Side-chain changes in a nanobody directed at the KEOPS complex Pcc1-like subunit

The target is the KEOPS complex Pcc1-like subunit: MTEIAVEYAAGNRLRSEAETARRLIDAYLGDRPDVDRVTLSPSGESVFCVSVEGDRIWCTDTREWIDSMEAVTAARRRLSELS

The starting nanobody, numbered sequentially along its chain, is: QVQLQESGGGLVQAGGSLRLSCKASGILVQRSAITWYRQAPGKERELVALITPGSRVDTVDSVKGRFTISRDNVQNTVYLEMNNLKPEDTAVYYCNAMGFEGFGGYWGQGTQVTVSS

All structures and binding effects here are computational predictions that await testing by experiment.

The first variant has leucine in place of both Ala33 (CDR1) and Phe103 (CDR3), whose contacts are unknown because the starting nanobody cannot be placed reliably. Of the two designs, the variant is the better predicted binder, and it becomes the template for further mutation. Leu33 rests against the target's Ala27 and Tyr28, while Leu103 grazes its Thr73 and Arg77. Added nonpolar contact may help, though neither mutation can be credited alone.

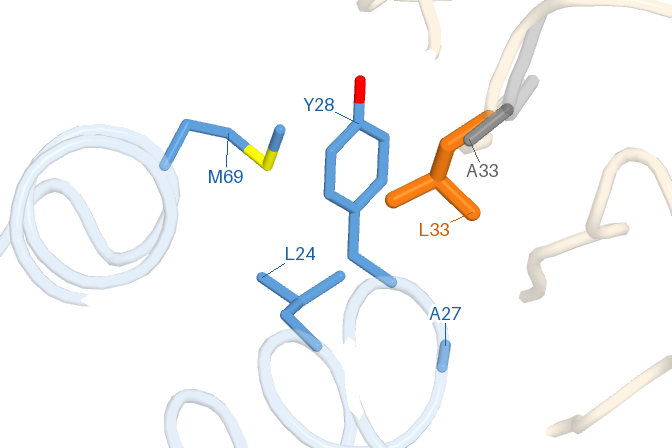
Leucine (orange) in place of Ala33 (gray), with the target's Leu24, Ala27, Tyr28 and Met69 in blue. Here and below, any dashes link polar atoms that lie close in one sampled model; the text follows the consensus of the predictions, so the two can differ.

Next come isoleucine in place of Arg31 (CDR1) and serine in place of Gly54 (CDR2), neither of which has a steady contact. The predicted outcome is a wash, and the template stays. Ile31 finds no partner, and Ser54 hydrogen-bonds to the target's Asp31, perhaps gaining little over the water it displaces.

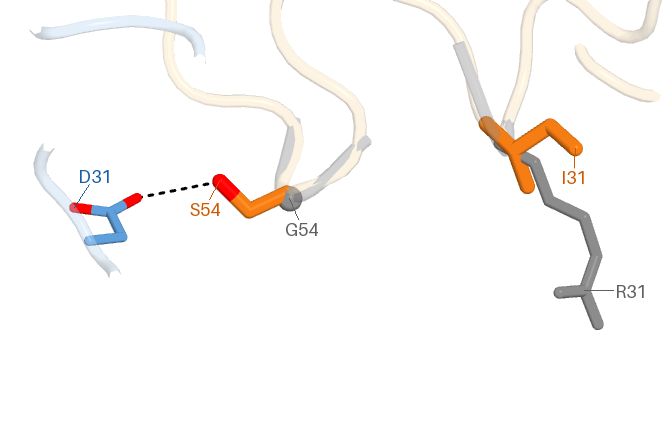
Serine in place of Gly54 and isoleucine in place of Arg31, with the target's Asp31.

Alanine in place of Leu33, which meets the target's Ala27 and Tyr28, is paired with isoleucine in place of Leu50 (CDR2), another neighbor of Ala27. Together they leave predicted binding about the same, and neither is kept. Ala33 retains Tyr28 and adds a backbone hydrogen bond to it, while Ile50 also reaches the target's Arg23 and Leu24. The nanobody's Asp61 loses its salt bridge to Arg23, so gains and losses may cancel.

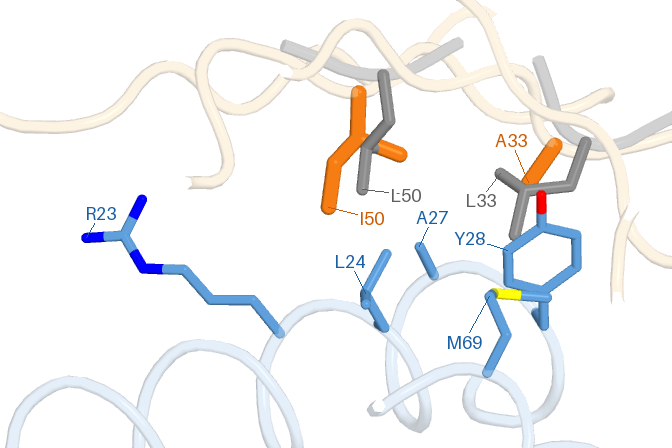
Isoleucine in place of Leu50 and alanine in place of Leu33, with the target's Arg23, Leu24, Ala27 and Tyr28.

In CDR2, leucine stands in place of Thr52, which touches the target's Ala27, and lysine in place of Arg56, which forms salt bridges with its Asp26 and Asp31 and hydrogen-bonds to the Asp26 backbone. The pair appears to disfavor binding in the model and is dropped. No reliable complex emerges. Lysine may be unable to span partners as arginine's forked tip does, or leucine may crowd Ala27.

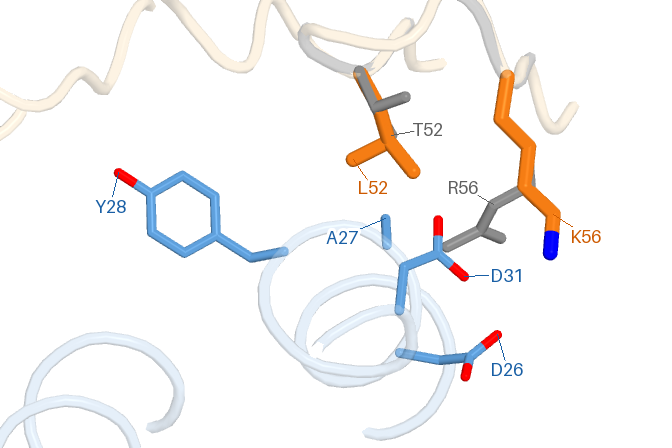
Lysine in place of Arg56 and leucine in place of Thr52, laid onto the earlier pose, with the target's Asp26, Ala27 and Asp31.

Threonine in place of Gly102 alters a CDR3 residue that only brushes the target's Arg76. This variant is predicted to bind about as well as the template, which stands. Thr102 makes a backbone hydrogen bond to Arg76, possibly offset by framework Leu47 losing the target's Arg23.

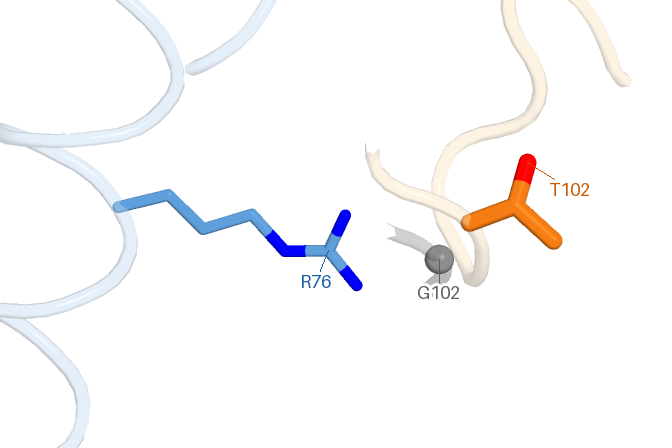
Threonine in place of Gly102, with the target's Arg76.

Tyrosine is then tried in place of both Leu50 and Thr52, which each lie against the target's Ala27. The variant may well bind far less tightly, by prediction, and is set aside. Its placement becomes uncertain, plausibly because two aromatic rings cannot fit so close to the helix.

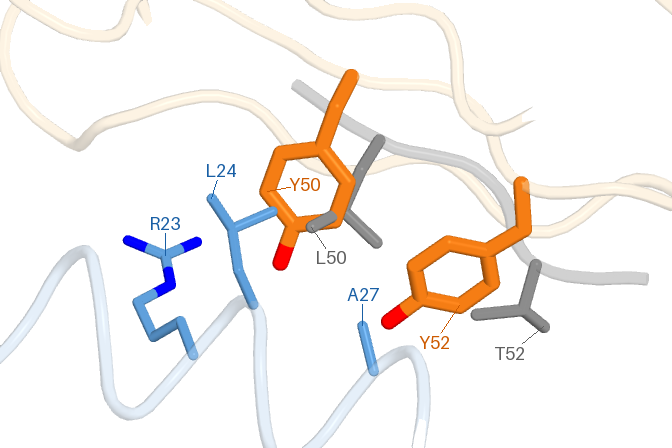
Tyrosine in place of Leu50 and Thr52, with the target's Arg23, Leu24 and Ala27.

Another variant has phenylalanine in place of Pro53, serine in place of Gly54 and arginine in place of Phe100. The CDR2 pair has no steady contacts, whereas Phe100 in CDR3 makes backbone hydrogen bonds with the target's Tyr28 and Arg76. Between variant and template, the prediction favors the variant, and all three mutations are kept. Phe53 meets Tyr28, Ser54 bonds to the target's Asp31 and Arg100 preserves the backbone bonds, although the Asp61 salt bridge goes. The new aromatic contact is a plausible but unisolated cause.

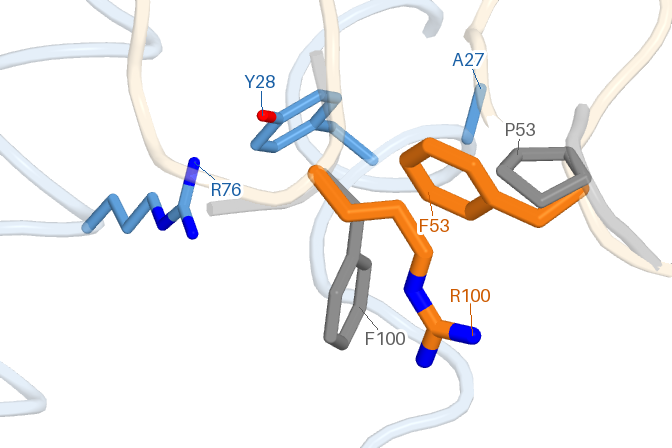
Arginine in place of Phe100 and phenylalanine in place of Pro53, with the target's Ala27, Tyr28 and Arg76.

Valine in place of Ile34 (CDR1) and glutamine in place of Gly105 (CDR3) change two residues without steady contacts. The computed outcome is a gain, and both enter the template. Gln105 reaches the target's Met69, probably widening the interface, though Val34, still without a partner, could act indirectly.

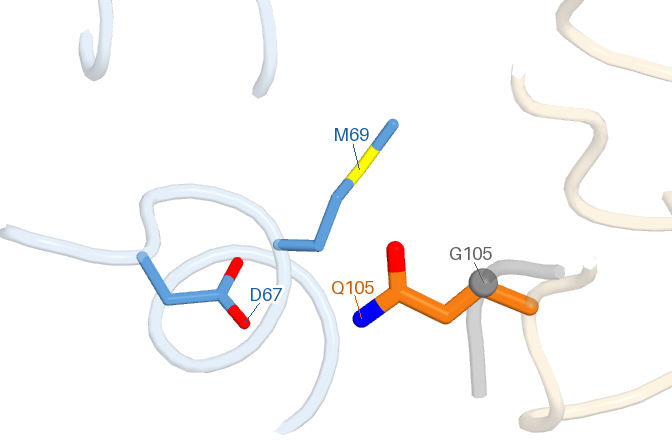
Glutamine in place of Gly105, with the target's Asp67 and Met69.

The two CDR2 neighbors of the target's Ala27 change again, with threonine in place of Leu50 and isoleucine in place of Thr52. These mutations make predicted binding much weaker and are discarded. Ile52 keeps Ala27, Thr50 shifts to the target's Leu24, and the nanobody's Trp107 picks up the target's Trp65. The contacts hardly explain so large a loss, though a hydroxyl may suit this nonpolar patch poorly.

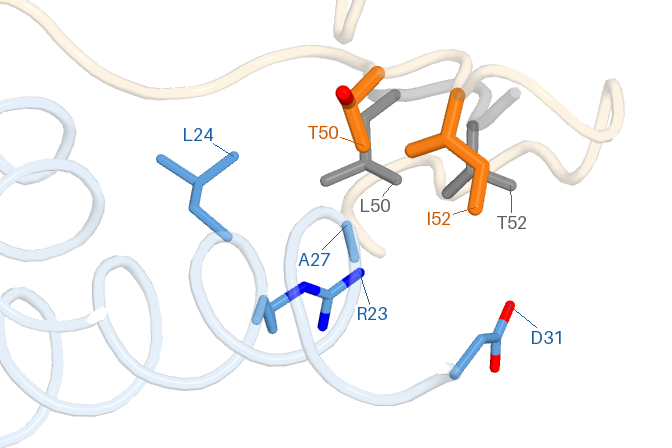
Threonine in place of Leu50 and isoleucine in place of Thr52, with the target's Leu24 and Ala27.

Threonine in place of Ser54, glutamine in place of Asp58 (CDR2) and leucine in place of Gly99 (CDR3) come together. The old residues make, respectively, a hydrogen bond to the target's Asp31, a salt bridge to its Arg23 and a backbone bond with its Tyr28. As modelled, the set appears to disfavor binding strongly, so the template remains. All three partners persist, but Gln58 offers only a neutral hydrogen bond, and the nanobody's Glu101 loses its backbone bond with the target's Arg76. The lost charge pair is one likely contributor.

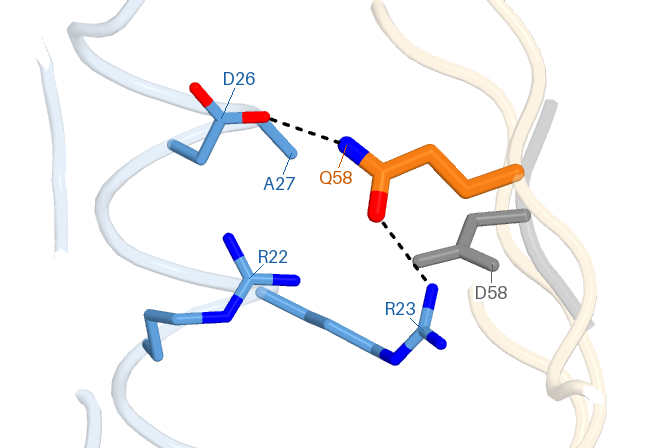
Glutamine in place of Asp58, with the target's Arg22, Arg23, Asp26 and Ala27.

In CDR3, alanine in place of Met98, which contacts the target's Tyr28, Met69 and Val72, accompanies phenylalanine in place of Leu103, which lies against its Arg76. This variant is predicted to bind worse and is not retained. Ala98 makes only a backbone bond with Tyr28, Phe103 merely skims the target's Thr73, and the nanobody's Arg100 and Gly102 lose backbone bonds with Tyr28. The loop seems to sit less well, through either mutation.

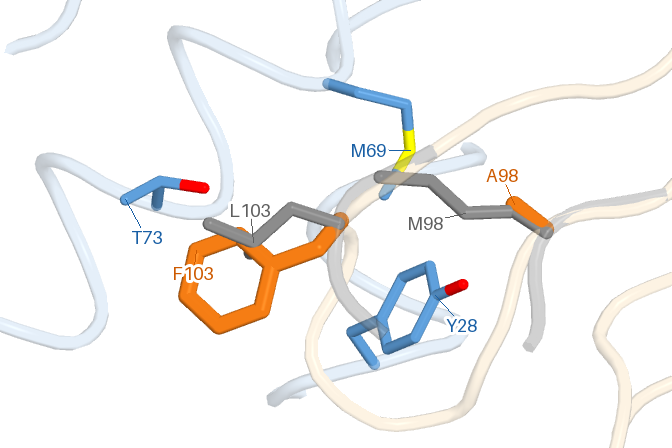
Alanine in place of Met98 and phenylalanine in place of Leu103, with the old binder laid onto the new pose beside the target's Tyr28, Met69 and Thr73.

Glycine in place of Met98 removes the same side chain from the target's Tyr28, Met69 and Val72. Taken alone, it may well give much tighter binding, according to the prediction, and it joins the template. Gly98 scarcely meets Tyr28, but framework Leu47 moves from the target's Arg23 to its Leu24, framework Val60 gains Arg23, and Glu101 reaches the target's Leu29. Although backbone bonds from the nanobody's Thr59 and Gly99 disappear, the extra room or flexibility probably lets it settle better.

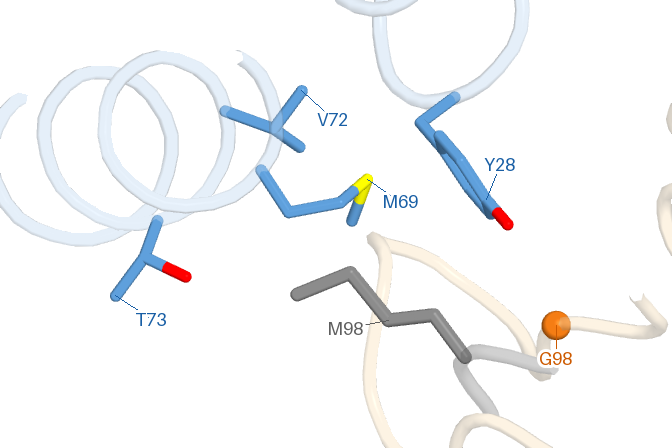
Glycine in place of Met98, with the target's Tyr28, Met69, Val72 and Thr73.

Tyrosine in place of Leu33 and arginine in place of Gly98 alter two residues that border the target's Tyr28. Of the two designs, the template is by far the better predicted binder, and it stays. The variant has no dependable placement, which suggests crowding around Tyr28.

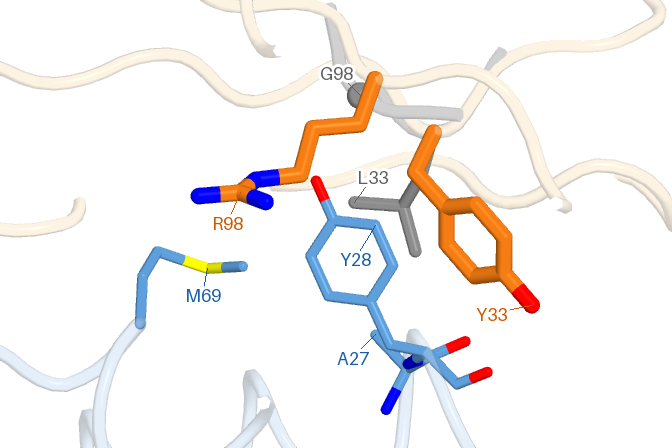
Tyrosine in place of Leu33 and arginine in place of Gly98, laid onto the earlier pose, with the target's Ala27, Tyr28 and Met69.

Isoleucine in place of Arg31, still without a steady partner, is combined with threonine in place of Gly102, now lightly touching the target's Tyr28 and Met69. The computed result is a wash, and neither is adopted. Neither new residue holds a contact. Leu103 gains the target's Thr73, while Glu101 loses its Leu29 and a salt bridge to its Arg32, apparently an even exchange.

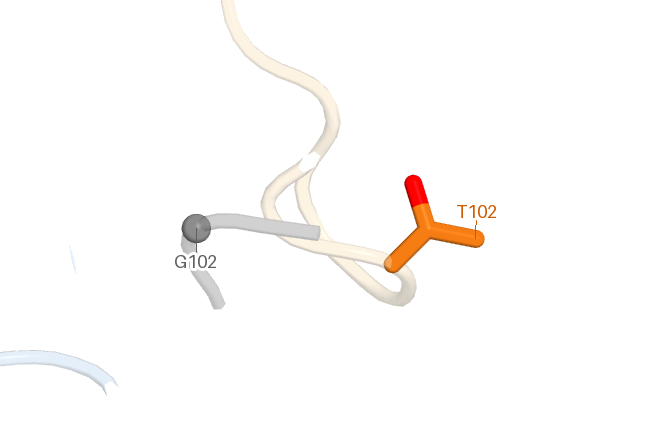
Threonine in place of Gly102, with the old binder laid onto the new pose and no target residue near enough to draw.

Aspartate in place of Gly99, which grazes the target's Tyr28, is paired with phenylalanine in place of Leu103, still against its Arg76. The pair makes predicted binding weaker and is rejected. Asp99 stays marginal, Phe103 has no steady contact, and Glu101 loses the target's Leu29, Arg32 and Arg76. Phenylalanine has again accompanied a loss, hinting that its rigid ring fits poorly.

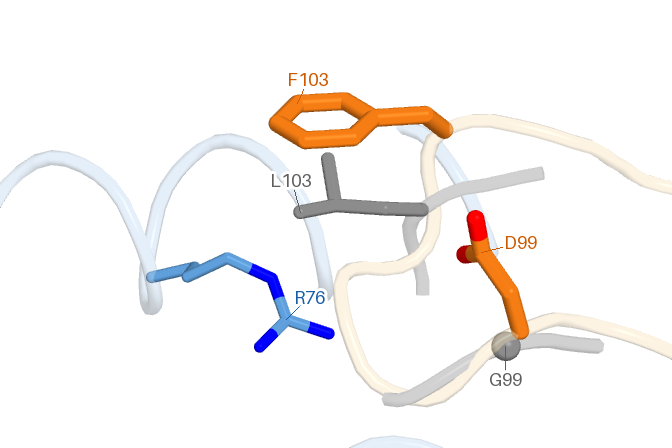
Aspartate in place of Gly99 and phenylalanine in place of Leu103, with the target's Arg76.

Alanine is tried in place of both Leu33, against the target's Ala27 and Tyr28, and Gly98, at the edge of Tyr28. The combination appears to disfavor modelled binding sharply and is not kept. Both alanines touch Tyr28 and framework Arg45 reaches the target's Trp65, but the contacts that Leu47, Val60 and Glu101 gained with Gly98 vanish. Even a methyl group at 98 may block that arrangement, though losing Leu33 could contribute.

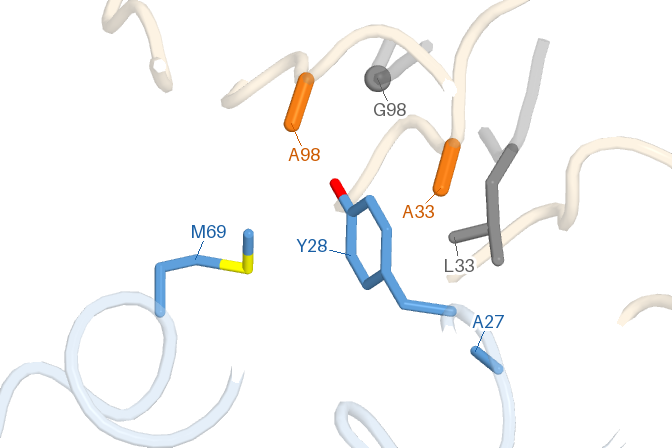
Alanine in place of Leu33 and Gly98, with the target's Ala27, Tyr28 and Met69.

Glutamate in place of Gly99 and threonine in place of Gly102 change two light contacts with the target's Tyr28, the latter also with its Met69. This variant is predicted to bind better, and both mutations are kept. Neither new residue does more than graze the target, but Leu103 gains Tyr28 and Arg100 a backbone bond with the target's Arg76, while Glu101 loses contacts, including its salt bridge. Thr102 showed no benefit earlier, so Glu99 or the combination may reshape the loop, although the contacts leave this unresolved.

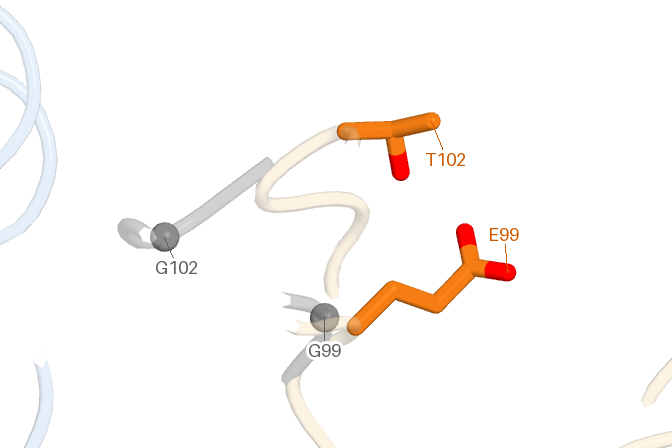
Threonine in place of Gly102 and glutamate in place of Gly99, with the old binder laid onto the new pose and no target residue near enough to draw.

This design is the best overall, with a confidently modelled interface and predicted binding far better than at the start: QVQLQESGGGLVQAGGSLRLSCKASGILVQRSLVTWYRQAPGKERELVALITFSSRVDTVDSVKGRFTISRDNVQNTVYLEMNNLKPEDTAVYYCNAGERETLGQYWGQGTQVTVSS

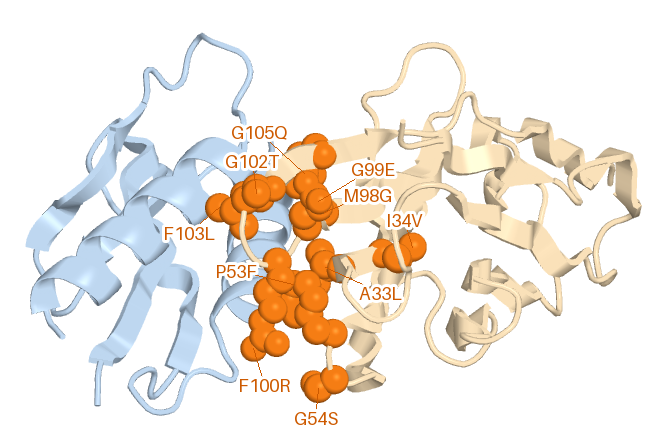
The final complex, with the target pale blue, the nanobody pale orange and side chains that differ from the start as orange spheres.

The predictions favor a binder that covers the target's Ala27 and Tyr28 with closely fitting, mostly nonpolar side chains, here Leu33, Leu50, Thr52 and Phe53. Around them, the nanobody's Arg56 pairs with the target's Asp26 and Asp31, and its Asp58 with Arg23, while framework Leu47 and Val60 cover the target's Thr20, Leu24 and Arg23. In CDR3, Leu103 spans the target's Tyr28, Met69, Thr73 and Arg76, Gln105 meets Tyr28 and Met69, and Arg100 and Glu101 hold Arg76 through backbone bonds.

The clearest predicted preference is for glycine at nanobody position 98, the only gain traced to a single mutation. On the weaker evidence of combined mutations, the predictions disfavor tyrosine at 33, tyrosine or threonine at 50, larger residues at 52, phenylalanine at 103, and replacing Arg56 or Asp58.